A binder for this site on a bacterial PPC domain-containing protein has a mixed chemical problem to solve. Exposed aromatic rings lie among acidic and basic side chains, across a helix, several strands and a short loop. Covering the rings means approaching the charges, which are costly to strip of water without a partner. The binder here is a nanobody, numbered sequentially along its chain rather than by an antibody convention. All structures and outcomes come from prediction, and none is measured in an experiment.

Target sequence: MEYLQEENRYLLKLQRGEPVIDSLLRFFTREKIDTGFVRAIGALKNVELGYFDFATKVYLRNKFPATYELLSFQGNISLVDGFPFCHAHVVLGEPTFHTIGGHLFEAEVAVTFEALIEKSSRLVTRKFDPETGLKLWQLG

Starting nanobody: QVQLVESGGGLVQAGGSLRLSCAASGFISRFSGMAWYRQAPGKEREWVAAIRLYDSLTKYADSVKGRFTISRDNAKNTVYLQMNSLKPEDTAVYYCYVINSELYWGQGTQVTVSA

Folding the sequences together gives this model.
């Protein structure tokens, strides 16, 4: 992993073979990034996606071993139980130029992962929401 | 898919000790954490303690700091909550929770602290 810092912004590159979410969490911990946003492009493989089923309050999960173009990575950073947590959704491109996407549990960097990370000066935590069973942002 | 089983609850006199266990089966990412929550009758669930699995960093709620210790078994997917100097205010159902994207709660284990 390589990075540059400019004020509250970080330009981050993950190398081929690195696990995306694990590497981001390690970076947030090291740089004390408790709240913020992540945007990225690149190429990923061994992607695990989820779709939250409101009726059961469980994620439908699937693993996609192929290599995909990372067309969109949109994530936010907040504290859960005092630790950094990255909530991310992705859009992935296939060789046919069709797409798949969903909630990202994890992926491996296939070629590169190139990110802008913006640290917020305001703390955001997540609180358990009884209606959904999810920990959701608590603002204000 | 992760499954959680809590154990170790019971009835204890004030000033006593209990050790809760949470056994996890299935895969948990090394950068995930596990936490203990508790819910007293008529109250909302409150966070008690958490441990991050890859480096065992611990965090505690102020109400239990110095009395409770969260730990993990490196050889097993098990997390413990050692509860010392128990008070009647610690009476609650204690729940284990995985911090990652999976929203699994255990069944809970009852802790009752009598005066």
């Amino acid at each position: 992993m390589e990075y540059l810092q400019e004020e509250n912004r970080y330009l981050l590159k993950l190398q081929r073979g690195e696990p995306v979410i694990d590497s981001l969490l390690r970076f947030f911990t090291r740089e004390k990034i408790d709240t913020g946003f992540v945007r990225a492009i690149g190429a990923l493989k061994n992607v695990e996606l989820g779709y939250f089923d409101f009726a059961t309050k469980v994620y439908l999960r699937n693993k996609f071993p192929a290599t995909y173009e990372l067309l969109s990575f949109q994530g936010n950073i907040s504290l859960v139980d005092g630790f950094p947590f990255c909530h991310a959704h992705v859009v992935l491109g296939e060789p046919t130029f069709h797409t798949i996407g969903g909630h990202l549990f994890e992926a491996e960097v296939a070629v590169t992962f190139e990110a802008l990370i913006e640290k917020s000066s305001r703390l955001v935590t997540r609180k358990f929401d009884p209606e959904t069973g999810l920990k959701l942002w608590q603002l204000g | 898919q992760v499954q959680l089983v809590e154990s170790g609850g019971g009835l204890v006199q004030a000033g006593g000790s209990l050790r809760l266990s949470c056994a996890a089966s299935g895969f948990i990412s090394r950068f995930s954490g596990m936490a203990w929550y508790r819910q007293a009758p008529g109250k909302e669930r409150e966070w008690v303690a958490a441990i991050r699995l890859y480096d065992s960093l611990t965090k505690y709620a102020d109400s239990v700091k110095g009395r409770f210790t969260i730990s993990r078994d490196n050889a097993k997917n098990t997390v413990y909550l050692q509860m010392n100097s128990l008070k009647p205010e610690d009476t609650a159902v204690y729940y284990c929770y995985v911090i990652n994207s999976e929203l699994y709660w255990g069944q809970g284990t009852q802790v009752t602290v009598s005066a």

Each variant is built on the incumbent, the best design so far, and compared with it.

The first variant is I51W/S101V. In the nanobody's CDR2, I51 only grazes the target's F83, while S101 in CDR3 rests against the target's H103 and hydrogen-bonds to it. Predicted binding is reduced, and the starting design stays. The model cannot place the variant with confidence, so there are no new contacts to read. Valine has no hydroxyl to continue the serine's bond, but the bulk of tryptophan could equally be responsible.

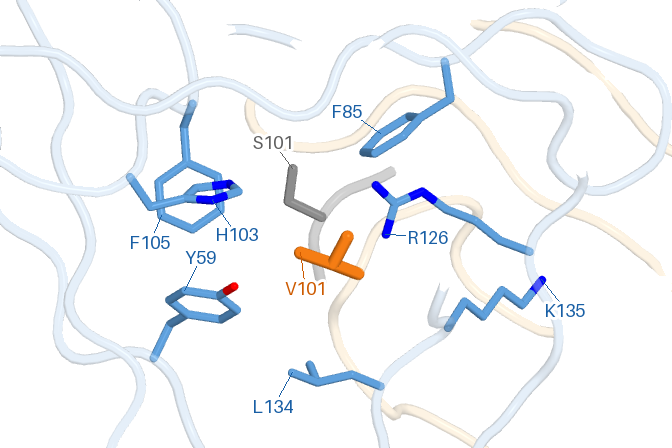
S101V near the target's F85, H103 and F105, with the old side chain in gray, the new one in orange and target residues in blue. In every panel, a dashed line is a polar contact in that particular model; the text counts only contacts that most of the models share.

Y97W/Y104F changes two CDR3 tyrosines. Y97 lies against the target's K135, and Y104 makes no lasting contact. Computed binding is essentially unchanged, and neither change is kept. W97 still meets K135 and also reaches the target's F128, while F104 remains unengaged. The extra aromatic contact brings no evident benefit.

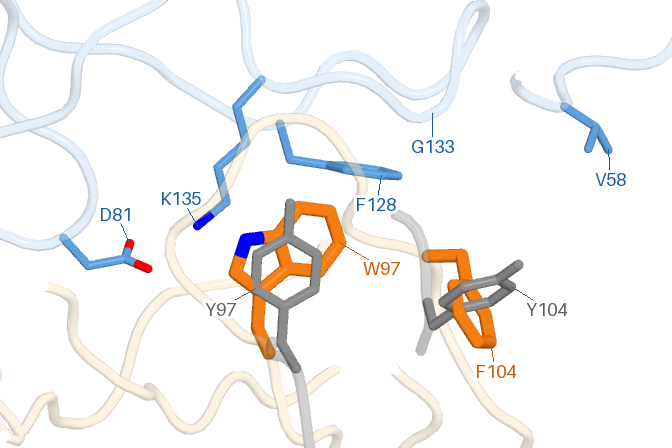
Y97W/Y104F with the target's D81, F128 and K135.

R52L/Y54H/L103D spans two loops. In CDR2, R52 hydrogen-bonds to the target's helix at T29 and packs against T29 and F83, while Y54 just brushes T29. In CDR3, L103 touches the target's L134. This combination is predicted to be damaging and is dropped. No reliable pose emerges. Losing a hydrogen-bonding group at 52 and putting a charge into a hydrophobic contact at 103 are both plausible costs, though the variant cannot separate them.

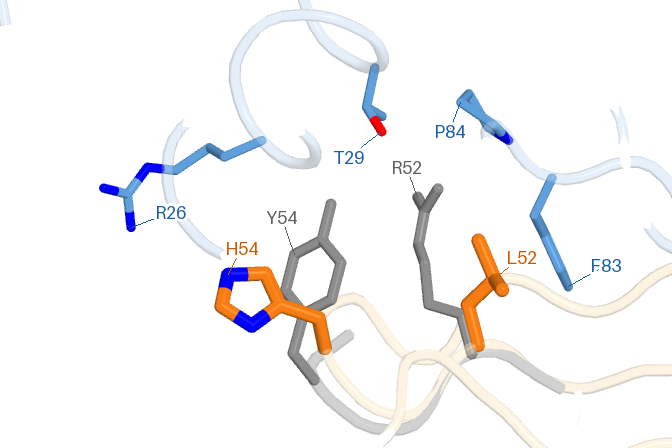
R52L/Y54H, laid onto the earlier design's pose, beside the target's R26, T29 and F83.

A50Y/S101L enlarges two small residues: A50 in CDR2, which sits against the target's F83, and S101, the partner of the target's H103. By the model, the variant is less likely to bind, so the incumbent holds. Its placement is uncertain. Either larger side chain may crowd a close approach, and leucine also gives up the serine's hydrogen bond.

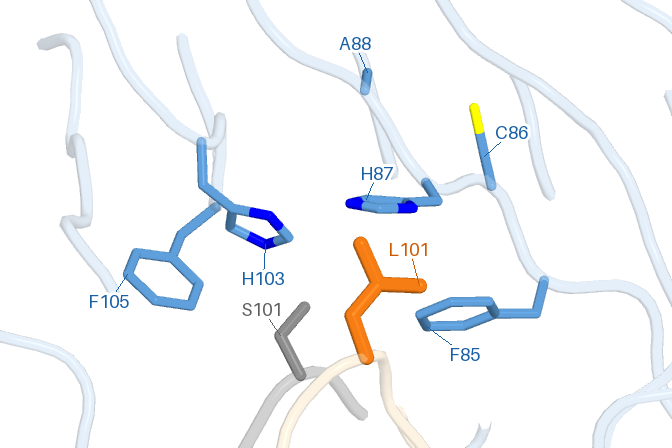
S101L, laid onto the earlier design's pose, among the target's F85, H87, H103 and F105.

F31L/I99F removes a ring from CDR1 and adds one to CDR3. F31 lies along the target's helix at D22, L25 and R26, and I99 packs against the target's V80 and F83. Computed binding goes down, and the pair is discarded. With no trustworthy complex to inspect, reduced coverage of the helix and a poor fit for the rigid ring at 99 both remain possible.

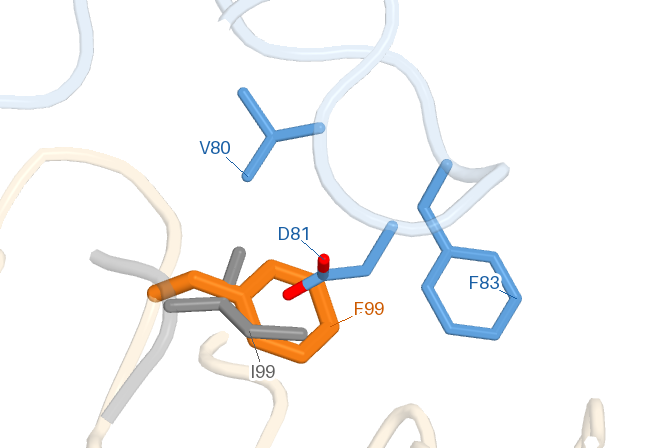
I99F beside the target's V80, D81 and F83.

F31L/S101P pairs the same change at the helix with a proline in place of the serine that bonds to the target's H103. Predicted binding is reduced, leaving the starting design in place. Again the model settles on no pose. Proline removes both the hydroxyl and the backbone NH and could reshape CDR3, but its effect cannot be told apart from that of F31L.

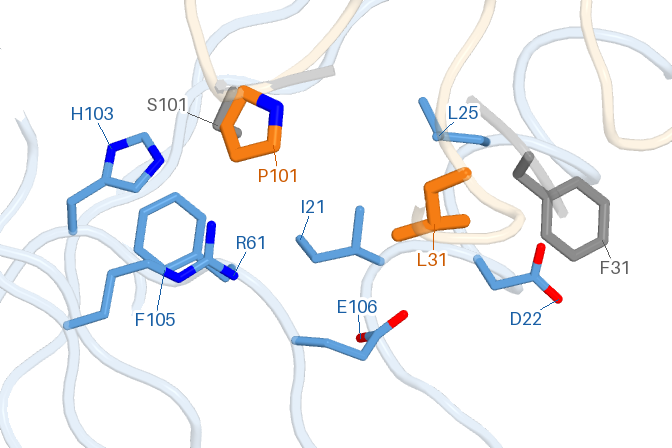
F31L/S101P with the target's D22, L25, H103 and F105.

In R30P/L57E, the CDR1 arginine has only a glancing contact with the target's D22, and the CDR2 leucine leans on the target's F83. Predicted binding is improved, and this variant becomes the incumbent. P30 is just as peripheral, and E57 still packs against F83. The framework's Y37 gains packing with the target's K135, while the nanobody's K59 loses its bond to the backbone of the target's G82. These contacts do not clearly explain the gain, although proline may stiffen CDR1.

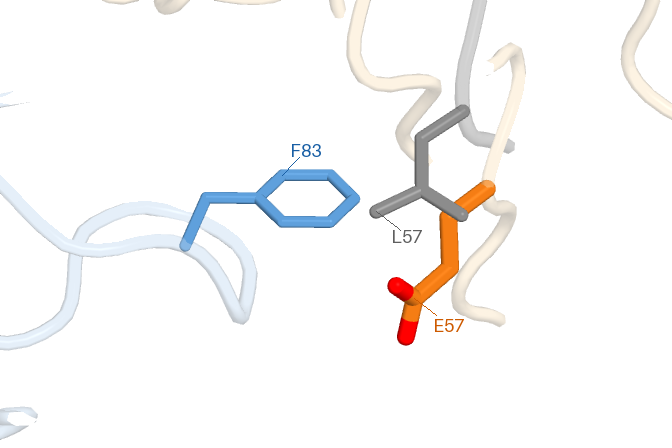
L57E next to the target's F83.

S29R/E102D/L103F is built on that design. S29 in CDR1 hydrogen-bonds to the target's D22. In CDR3, E102 forms a salt bridge with the target's R61 and touches R61 and F105, while L103 meets the target's L134. The model rates the variant more likely to bind, and all three changes carry forward. R29 packs against the target's I21 and D22, bonds to the F105 backbone and forms a salt bridge with E106. The shorter D102 keeps the R61 bridge, and F103 spreads over the target's F85, L134 and K135. The added charge pair and the broader hydrophobic contact probably both help.

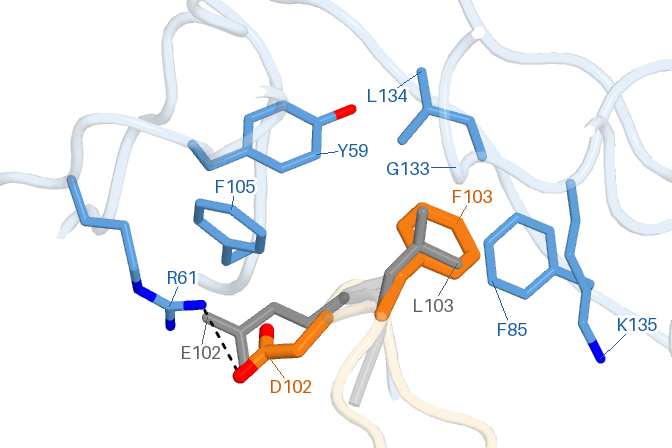
L103F/E102D with the target's R61, F85, F105, L134 and K135.

G33V/I99R changes a CDR1 glycine with no steady contact and the CDR3 isoleucine, which in the incumbent lies against the target's V80 and D81. Computed binding goes up, and both changes are adopted. V33 packs on the target's F83. R99 forms a salt bridge with D81, hydrogen-bonds to the backbone of V80, F83 and P84, and rests against V80 and F85. Arginine appears well matched here, since its aliphatic stem can cover nonpolar surface while its guanidinium serves both the acid and the backbone carbonyls. Valine may share the credit.

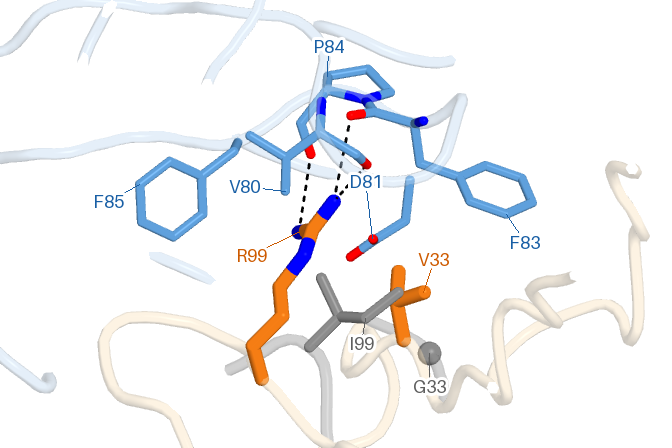
I99R/G33V with the target's V80, D81, F83, P84 and F85.

I28T/F31L/R52N works on the side facing the helix. I28 has no regular partner, F31 covers the target's D22, L25 and R26 and bonds to D22 through backbone, and R52 bonds to T29 and packs against T29 and F83. The set is predicted to be advantageous and makes the new incumbent. Neither T28 nor L31 holds a steady contact, but N52 keeps the T29 bond and the F83 packing. The nanobody's Y54 now hydrogen-bonds to the target's D22, and P30 packs against it. Smaller side chains may let these neighbors settle onto the helix. F31L, present in two earlier losing variants, is evidently acceptable in this setting.

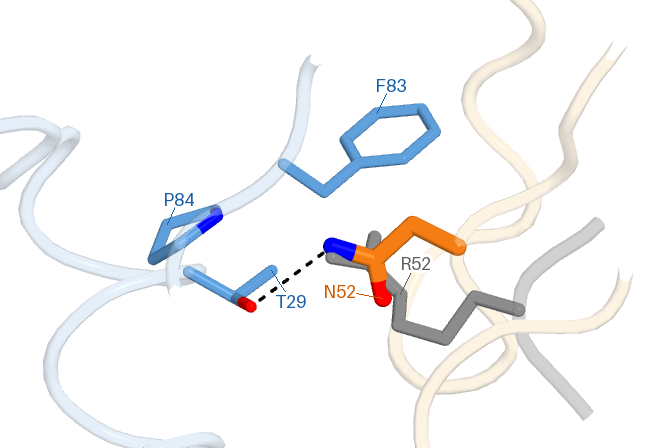
R52N beside the target's T29, F83 and P84.

R29F/R99K/F103Y revisits three adopted positions. R29 now forms a salt bridge with the target's E48, touches E106 and sits near the like-charged R61. R99 holds the target's D81 and the surrounding backbone, and F103 packs on the target's F85. Predicted binding is sharply reduced, and the incumbent stays. F29 touches E106 but cannot pair with E48. K99 keeps its bonds to the V80 and P84 backbone, yet loses the F83 bond and the D81 bridge, while Y103 meets F85 and K135. The lost salt bridges are a likely cause, and a positive charge alone does not reproduce arginine's contacts at 99.

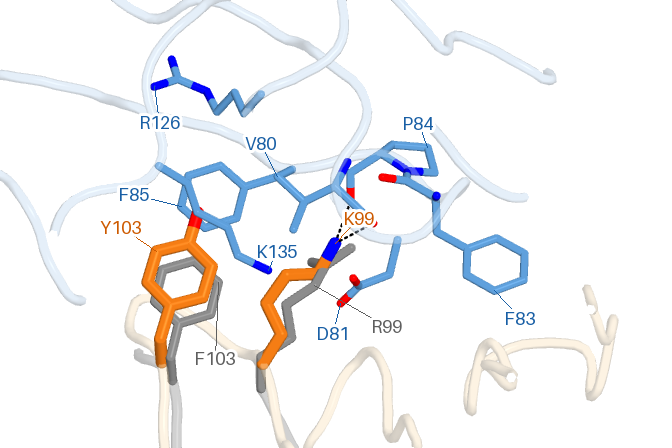
R99K/F103Y with the target's V80, D81, F83, P84, F85 and K135.

T58P/S101D changes a CDR2 threonine that skims the target's F83, along with the CDR3 serine, which by now packs against the target's F105 and bonds to its backbone. Computed binding falls steeply, and both changes are rejected. P58 makes no steady contact, and D101 stays against F105 without the hydrogen bond. The nanobody's D55 also loses its salt bridge with the target's K32. A carboxylate cannot donate a hydrogen bond as a hydroxyl does, and proline may distort CDR2, so either could contribute.

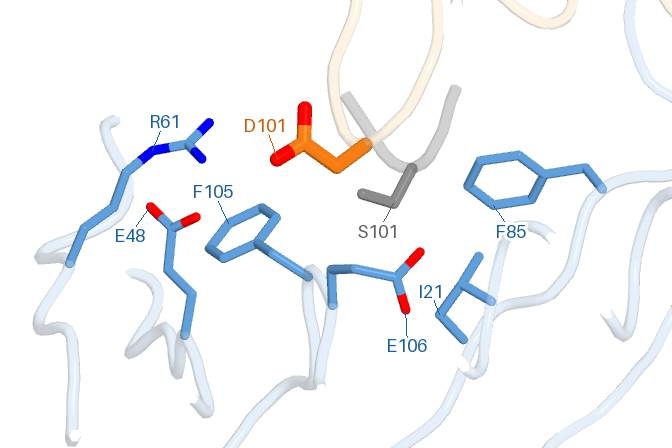
S101D among the target's E48, R61, F105 and E106.

R29K/Y54R/E57T changes the partner of the target's E48 and two CDR2 residues. Y54 bonds to the target's D22 and lies across D22, L25, R26 and T29, while E57 pairs with K32 and touches F83. The variant is much less likely to bind, by the model, and is set aside. K29 preserves the E48 bridge. R54 forms a bridge with D22, but it packs only against R26, whose charge it shares. T57 keeps F83 and loses K32, and the nanobody's N52 lets go of T29. A weakened hold on the helix is the likeliest explanation, despite the new charge pair.

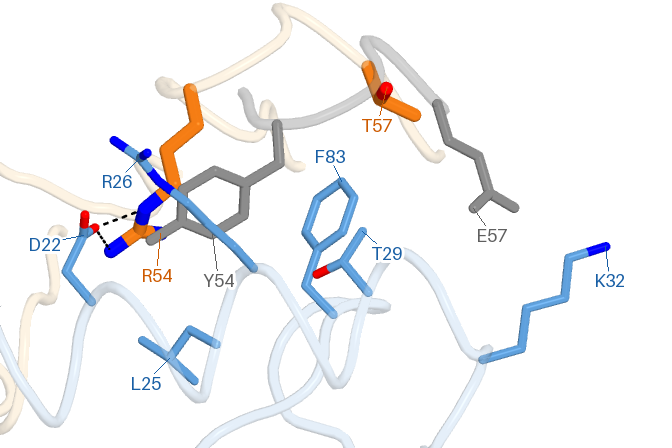
Y54R/E57T with the target's D22, L25, R26, T29, K32 and F83.

E57A/R99F/N100R replaces the glutamate paired with the target's K32, the arginine anchored at the target's D81, and a CDR3 asparagine that hardly reaches F85. Predicted binding is reduced, so the incumbent is retained. A57 still touches F83 and F99 still covers V80 and F85, but their predecessors' polar contacts are gone, as is the bridge from the nanobody's D55 to K32. R100 gains a salt bridge with the target's E106, which apparently cannot make up for these losses.

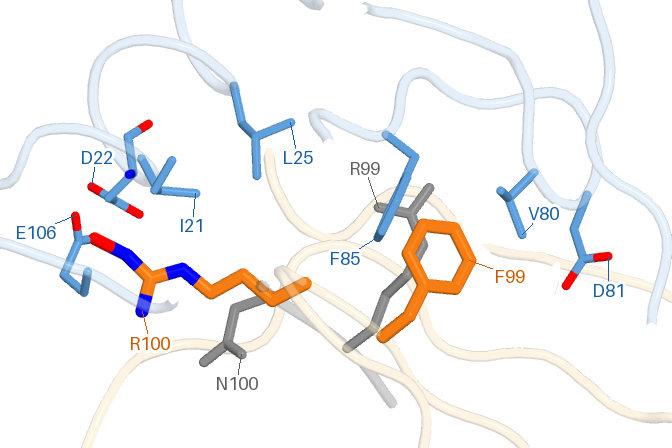
R99F/N100R with the target's V80, D81, F85 and E106.

P30A/Y97K changes the CDR1 proline resting on the target's D22 and the CDR3 tyrosine, which now packs against the target's D81 and hydrogen-bonds to it. Computed binding goes up, and the variant takes over as incumbent. A30 only brushes D22 and R26. K97 forms a salt bridge with D81, and the nanobody's A35 also comes to rest against that aspartate. Turning a neutral hydrogen bond into a charge pair plausibly outweighs the nearness of the target's K135, though P30A is not tested alone.

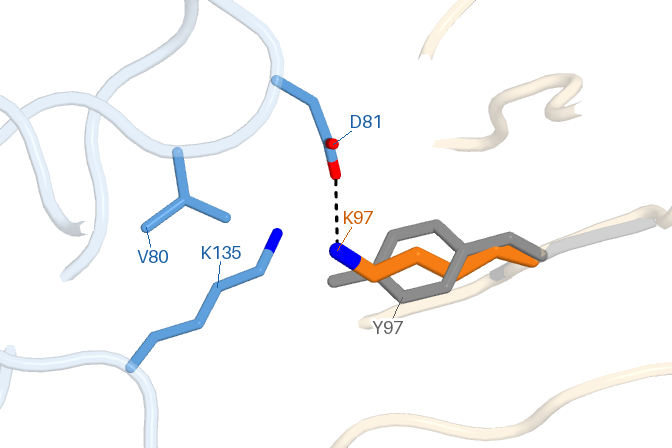
Y97K with the target's V80, D81 and K135.

This last incumbent is the best design overall. Its predicted binding is greatly improved over the start, and its interface is modelled with confidence.

Final nanobody: QVQLVESGGGLVQAGGSLRLSCAASGFTRALSVMAWYRQAPGKEREWVAAINLYDSETKYADSVKGRFTISRDNAKNTVYLQMNSLKPEDTAVYYCKVRNSDFYWGQGTQVTVSA

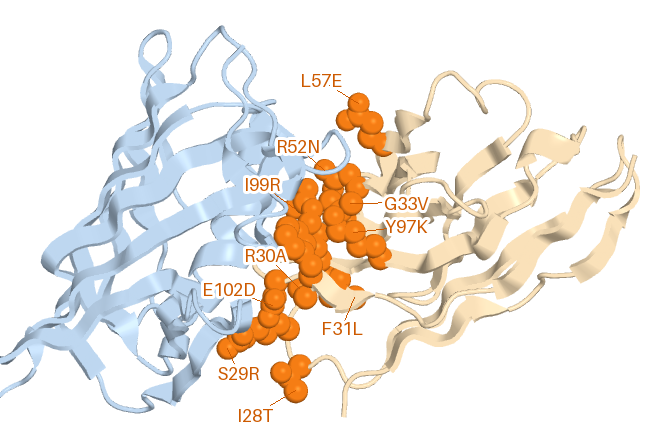
The whole final complex, with the target in pale blue, the nanobody in pale orange and side chains that differ from the start as orange spheres.

The predictions favor a binder centered on the target's V80 to F85 segment. The target's D81 is best served by positive partners, arginine at nanobody position 99 to reach the backbone as well and lysine at 97, with the framework's Y37 and W47 alongside. The target's F83 is covered by small nonpolar residues at 33 and 50 and the stems of polar CDR2 side chains, while its V80 and F85 take phenylalanine at 103. Along the helix, the model prefers tyrosine at 54, a hydrogen-bonding residue at 52 for T29, and acids at 55 and 57 for K32. On the strands, it favors arginine at 29 for E48, serine at 101 for the F105 backbone and aspartate at 102 for R61.

Since the changes come in groups, the cautions are provisional. The predictions argue against replacing the serine at 101, putting phenylalanine or lysine at 99, bringing a positive charge at 54 close to the target's R26, and giving up established salt bridges in return for packing alone.